# Mutations at the interface between an antibody Fv and a nucleotidyl transferase domain

## The starting design

The starting design is an antibody Fv modelled against a polymerase nucleotidyl transferase domain-containing protein from Alphaproteobacteria, of which the sequence below may be a single domain. Nothing here has been measured: all structures and effects on binding are computed.

Target: MAETATSDLLEKVLDTLRRSQSDLRREGIVHAAVFGSVARRQERPDSDIDLLVDVDQQASTIDLLDIIRLERLLSRELGRPVELTVRDRLKPAFRAGVEREAVRAY

Starting design: VH: QVQLVQSGAEVKKPGASVKVSCKASGYTFTSSRIHWVRQAPGQGLEWMGTINPDLGIINYAQKFQGRVSMTRDTSTSTVYMELSSLRYEDTAVYYCARSSVFYDYRTRTYSFIDLDYWGQGTLVTVSS VL: QSVLTQPASVSGSPGQSITISCTGTSSDVGISRFVSWYQQHPGKAPKLMIYEDSNRPSGVSSRFSGSKSGNTASLTISGLQAEDEADYYCFSWGLNGKNVFGGGTKLTVL

Numbering is sequential along each chain. VH and VL mark binder residues, and all others belong to the target.

The Fv lies across a largely helical surface. VH Arg33 forms salt bridges with Asp63 and Asp66, while CDR-H3 covers Leu65, Ile68 and Arg69. CDR-L2 presents acidic side chains to Arg72 and Arg76, and CDR-L1 and CDR-L3 reach a second helix around Asp23, Arg26 and Glu27. Each round mutates the current lead, initially this design.

## Round 1: VL Leu95→Pro

VL Leu95, in CDR-L3, lies against Glu27, Asp66 and Leu70, and its backbone hydrogen-bonds to Glu27. When proline is introduced here, predicted binding declines, and the lead is unchanged.

The variant cannot be placed reliably on the target. Proline lacks an amide hydrogen and restricts the backbone, so it may disturb the loop's conformation.

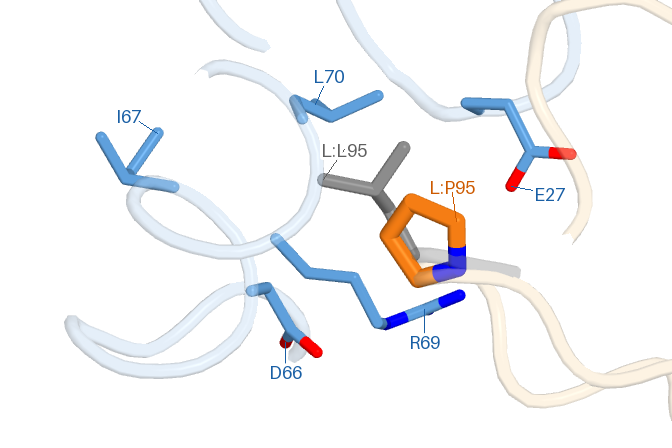
VL Leu95→Pro near target Glu27, Asp66 and Leu70, with the old side chain gray, the new one orange and target residues blue. Only one of the repeated predictions is pictured each time, with dashes for its possible hydrogen bonds; the text follows the consensus of the predictions, so the two can differ.

## Round 2: VL Asp53→Ser

VL Asp53, in CDR-L2, forms a salt bridge with Arg76. Serine renders the binder no more or less sticky in the model and is not adopted.

It makes no lasting contact, and VH Phe112 and VL Ser27 lose touch with Ile68 and Arg26, respectively. The bridge appears dispensable, perhaps because water competes well for these charges.

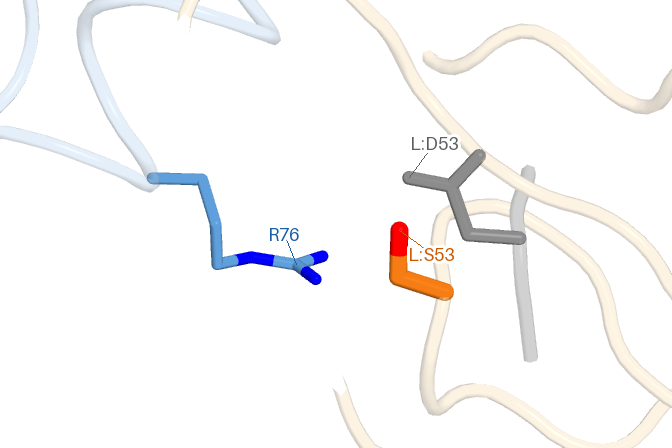
VL Asp53→Ser beside target Arg76.

## Round 3: VL Phe34→Val + VL Asn96→Asp

VL Phe34, in CDR-L1, rests against Arg69, Arg72 and Leu73, while VL Asn96, in CDR-L3, hydrogen-bonds with Arg26 and Glu27. Relative to the current lead, the pair leaves the predicted association essentially unaltered and is set aside.

Valine retains only Leu73, the aspartate sits near the like charge of Glu27, and VL Arg33 loses its bridge to Glu27. A new contact between VH Arg108 and Pro81 may partly compensate.

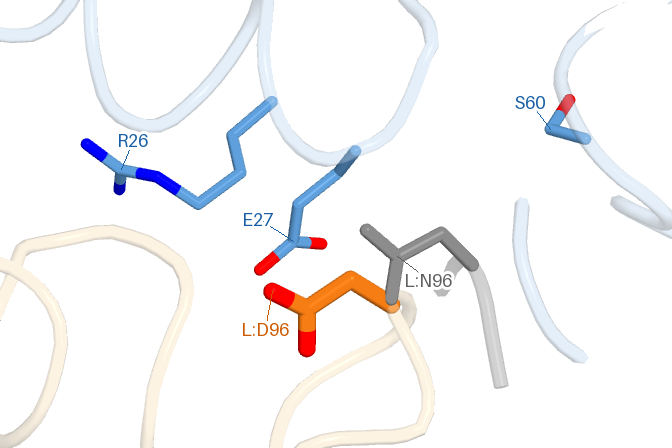
VL Asn96→Asp near target Arg26, Glu27 and Ser60.

## Round 4: VH Phe112→Val + VL Gly30→Arg + VL Ser32→Glu

VH Phe112, in CDR-H3, covers Leu65, Ile68 and Arg69. In CDR-L1, VL Gly30 grazes Asp23 and VL Ser32 hydrogen-bonds to Glu27. When these mutations are introduced, predicted binding improves greatly, and the variant becomes the lead.

Valine keeps the ring's partners, and VH Val101 now also meets Leu65 and Ile68. The arginine finds no steady partner, the glutamate brushes Leu73 and Arg76, and VL contacts with Asp23, Arg26 and Arg76 lapse. A smaller side chain may let CDR-H3 settle closer to the hydrophobic patch, but no mutation can be credited individually.

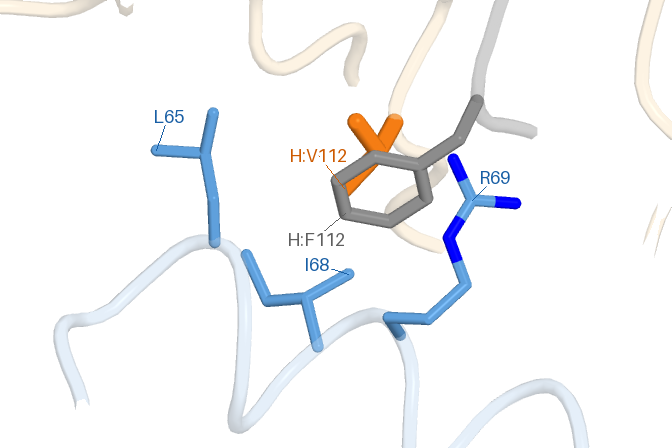
VH Phe112→Val against target Leu65, Ile68 and Arg69.

## Round 5: VH Ser111→Tyr + VH Asp114→Tyr + VL Arg30→Gln

In CDR-H3, VH Ser111 lightly contacts Ile68 and Arg72, and VH Asp114 pairs with Arg69. VL Arg30 has no regular partner. The combination is predicted to make the binder far less sticky and is discarded.

No dependable pose emerges. The aromatic rings may crowd CDR-H3, and the charge pairing with Arg69 is removed, but these causes cannot be separated.

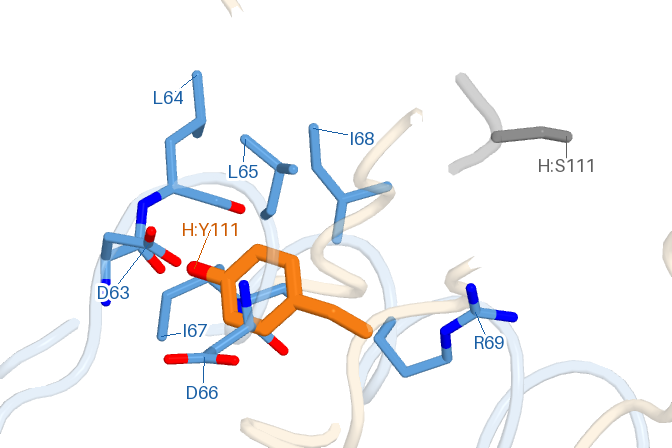
VH Ser111→Tyr, with the variant superposed on the earlier pose, near target Asp63 through Arg69.

## Round 6: VH Leu55→Phe + VH Tyr110→Leu + VL Val29→Pro

VH Leu55, in CDR-H2, skims Asp63; VH Tyr110, in CDR-H3, leans on Ile68; and VL Val29, in CDR-L1, makes no persistent contact. Relative to the current lead, the computed association is about the same, so none of the mutations is kept.

Phenylalanine engages nothing consistently, proline meets Asp23, and leucine preserves the Ile68 contact. This suggests that Ile68 accepts an aliphatic neighbour as readily as an aromatic one.

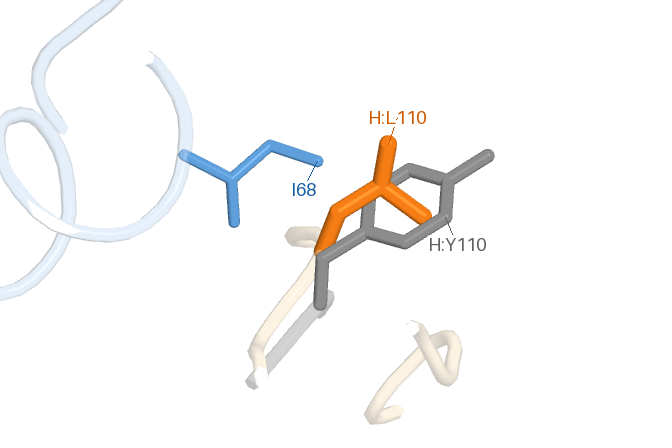
VH Tyr110→Leu beside target Ile68.

## Round 7: VL Arg33→Asn

VL Arg33, in CDR-L1, now makes only glancing contact with Leu73 and Arg76. When asparagine is introduced, predicted binding improves, giving a new lead.

Asparagine touches the same residues just as lightly, while VH Leu55 gains contact with Asp63 and VL Leu95 with Leu73. Removing a positive charge near Arg76 plausibly relieves repulsion.

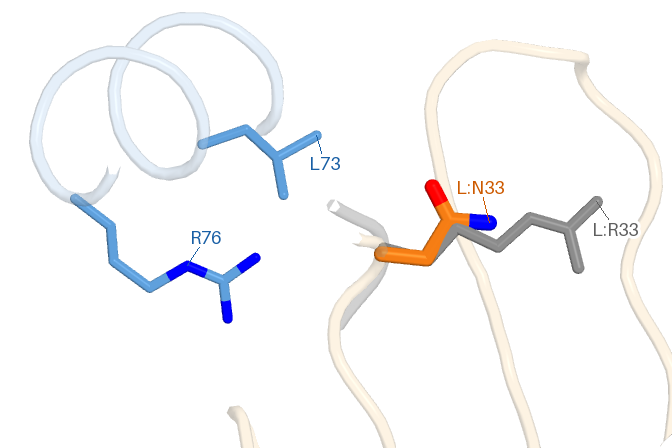
VL Arg33→Asn near target Leu73 and Arg76.

## Round 8: VH Ser111→Ile + VL Phe34→Gly

In the current lead, VH Ser111 hydrogen-bonds to Arg72, and VL Phe34 spans Arg72, Leu73 and Arg76. The pair renders the binder less sticky in the prediction and is dropped.

Isoleucine cannot form the serine's bond, and glycine makes no stable contact. The pose shifts, breaking the bridge from VL Asp53 to Arg76 and bringing VH Arg33 near the like charge of Arg69. Since valine at VL 34 was tolerated in round 3, losing the side chain altogether may matter more than losing the ring, although the isoleucine could equally be responsible.

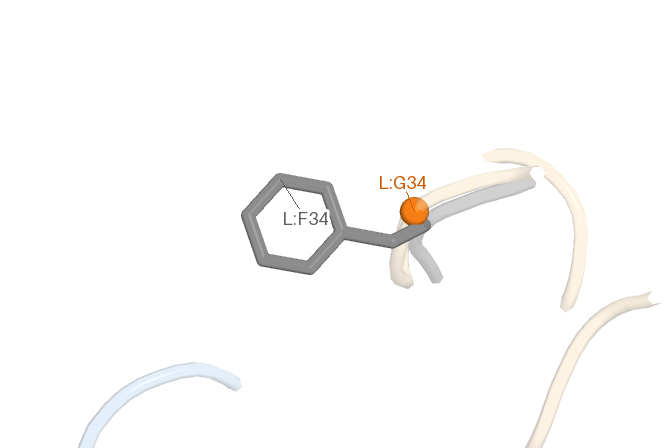
VL Phe34→Gly, with the earlier binder superposed on the new pose and no target residue close enough to draw.

## Round 9: VH Ser31→Ile

VH Ser31, in CDR-H1, lies at the fringe of Leu65. Relative to the current lead, isoleucine does not alter the predicted association and is not retained.

Its contact with Leu65 remains marginal, so it probably buries little extra surface. Elsewhere, VL Asn33 gains a backbone hydrogen bond to Arg76.

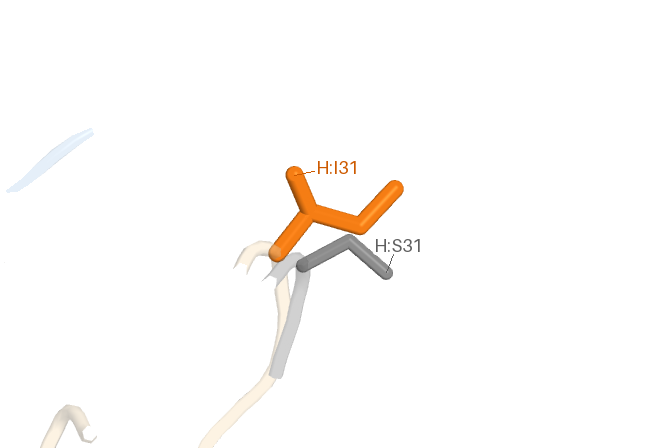
VH Ser31→Ile, with no target residue near enough to be shown.

## Round 10: VL Leu95→Gly

VL Leu95 now nestles among Asp23, Leu24, Glu27, Leu70 and Leu73. When glycine is introduced, predicted binding holds steady, and the lead stays.

Glycine only grazes Glu27, but VL Ile31 picks up Leu24 and VL Trp93 meets Glu27, perhaps compensating. The leucine side chain thus seems expendable, which supports a backbone explanation for round 1.

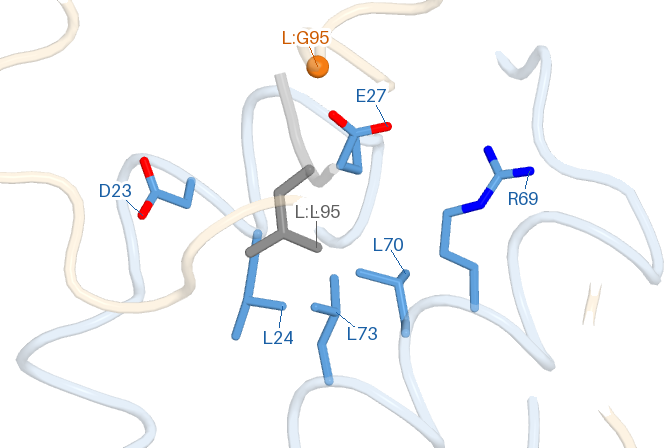
VL Leu95→Gly among target Asp23, Leu24, Glu27, Leu70 and Leu73.

## Round 11: VL Asn96→Arg

VL Asn96 hydrogen-bonds to Arg26 and, through its backbone, to Glu27. Arginine leaves the modelled binder about as sticky as before and is not carried forward.

It lies along Glu27 and hydrogen-bonds to Gln58, while neighbouring VL residues both gain and lose contacts. One set of polar interactions appears to replace another of similar value.

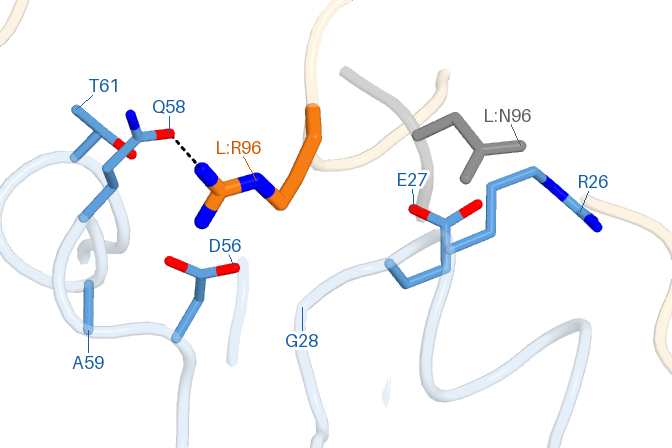
VL Asn96→Arg near target Arg26, Glu27 and Gln58, with the earlier binder superposed on the new pose.

## Round 12: VH Ser100→Ala

VH Ser100, in CDR-H3, makes slight contact with Leu65. Relative to the current lead, alanine leaves the computed association unchanged and is not adopted.

The contact stays slight, suggesting that the hydroxyl contributes little.

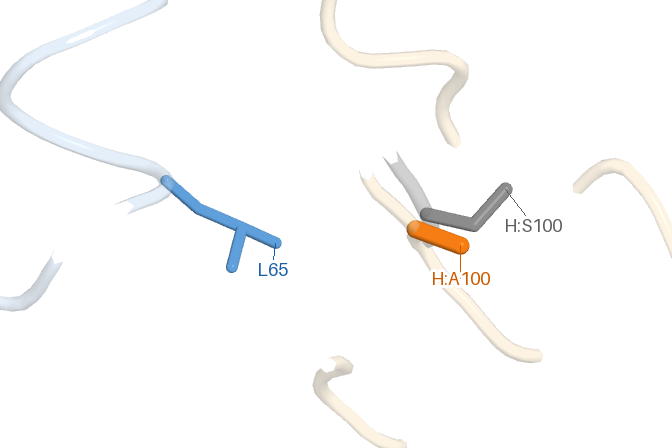
VH Ser100→Ala near target Leu65.

## Round 13: VL Asp53→Lys + VL Leu95→Phe + VL Asn96→Ser

VL Asp53 pairs with Arg76, VL Leu95 contacts both helices, and VL Asn96 bonds with Arg26 and Glu27. When the mutations are introduced together, predicted binding declines sharply, and the lead is retained.

Lysine finds no partner, phenylalanine keeps only Asp23 and Glu27, and serine still bonds with Arg26 and Glu27. Contacts with Ser20, Asp63 and Arg76 disappear elsewhere. Because merely removing the VL 53 charge was tolerated, reversing it near Arg76 is a likelier cause, though the bulky phenylalanine may contribute.

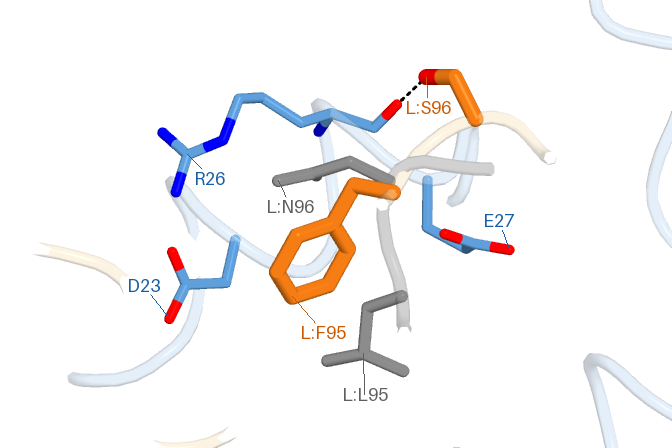
VL Leu95→Phe + VL Asn96→Ser near target Asp23, Arg26 and Glu27, with the earlier binder superposed on the new pose.

## Round 14: VH Thr109→Gln + VL Leu95→Lys

VH Thr109, in CDR-H3, only brushes Arg72, while VL Leu95 still sits between the helices. The pair renders the binder stickier in the model and becomes the lead.

Glutamine hydrogen-bonds to Arg72, Ser75 and the backbone of Val82, and rests against Arg72 and Pro81. Lysine lies against Arg26, while VL Asn96 and VL Gly97 lose their backbone bonds to Glu27. The longer reach of glutamine, whose amide both donates and accepts hydrogen bonds, is a plausible source of the gain, but neither mutation is tested alone.

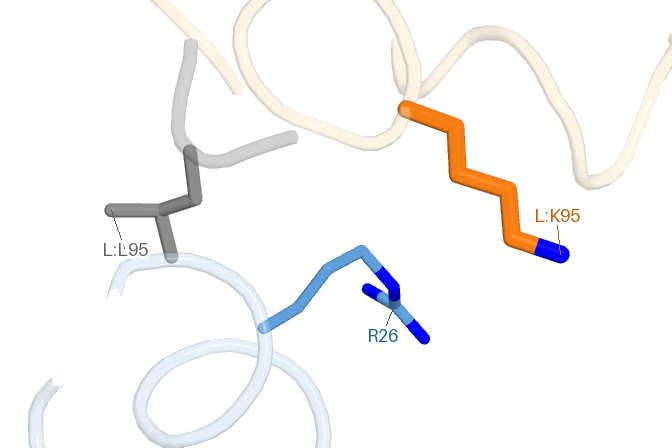
VL Leu95→Lys beside target Arg26, with the earlier binder superposed on the new pose.

## Round 15: VH Arg33→His + VL Asn33→Glu

VH Arg33, in CDR-H1, bridges to Asp63 and Asp66 and flanks Leu65, while VL Asn33 skims Leu73. Relative to the current lead, the pair makes no appreciable difference to the predicted association and is set aside.

Histidine keeps Leu65 and hydrogen-bonds to Asp63, and glutamate lightly contacts Leu73 and Arg76. Either the lost salt bridges matter little, or negative charge near Arg76 offsets their loss.

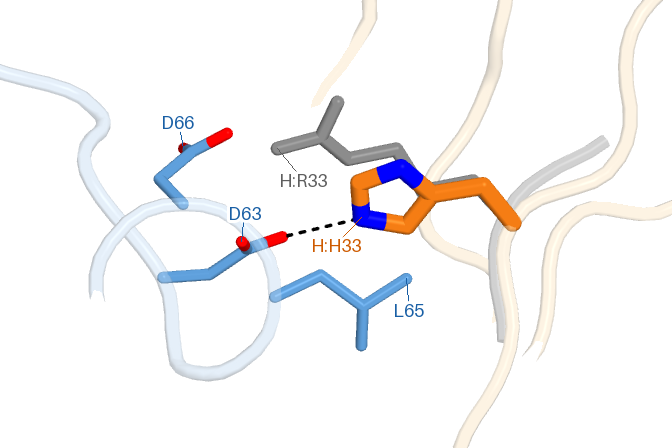
VH Arg33→His near target Asp63, Leu65 and Asp66.

## The resulting design

The best design is that of round 14, carrying VH Thr109→Gln + VH Phe112→Val + VL Gly30→Arg + VL Ser32→Glu + VL Arg33→Asn + VL Leu95→Lys. It is predicted to bind far better than the starting design, with a confidently modelled interface.

Final design: VH: QVQLVQSGAEVKKPGASVKVSCKASGYTFTSSRIHWVRQAPGQGLEWMGTINPDLGIINYAQKFQGRVSMTRDTSTSTVYMELSSLRYEDTAVYYCARSSVFYDYRTRQYSVIDLDYWGQGTLVTVSS VL: QSVLTQPASVSGSPGQSITISCTGTSSDVRIENFVSWYQQHPGKAPKLMIYEDSNRPSGVSSRFSGSKSGNTASLTISGLQAEDEADYYCFSWGKNGKNVFGGGTKLTVL

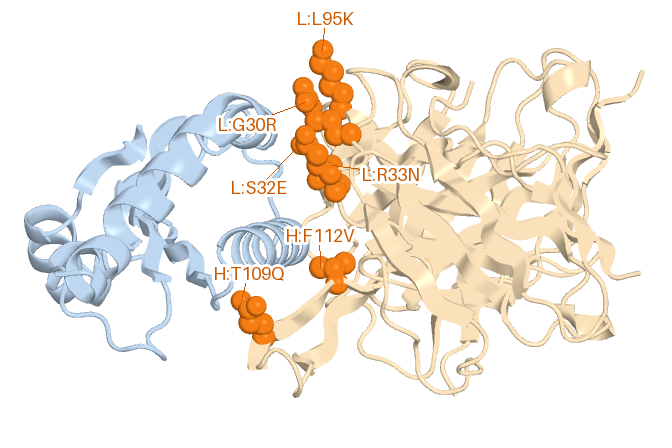
The final complex, with the target pale blue, the binder pale orange and side chains that differ from the start as orange spheres.

## What the target wants from a binder

The predictions favor hydrophobic cover for Leu65 and Ile68, supplied by compact valines at VH 101 and 112 and by tyrosine or leucine at VH 110. They also favor a polar side chain at VH 109 long enough to reach Ser75 and Val82, although glutamine, like the valine at VH 112, was tested only alongside other mutations.

Near Arg72 and Arg76, the predictions favor acidic or neutral residues, such as VL Glu52, VL Asp53 and VL Asn33. Asp63 suits a hydrogen-bond donor at VH 33, and Leu73 a hydrophobic side chain at VL 34. VL 95 and 96 accept varied chemistry, and the mutations at VH 31 and 100 bring no predicted gain.

Proline at VL 95 and arginine at VL 33 are disfavored. On evidence from combined mutations only, so are lysine at VL 53, bulky residues at VH 111, tyrosine at VH 114 and glycine at VL 34.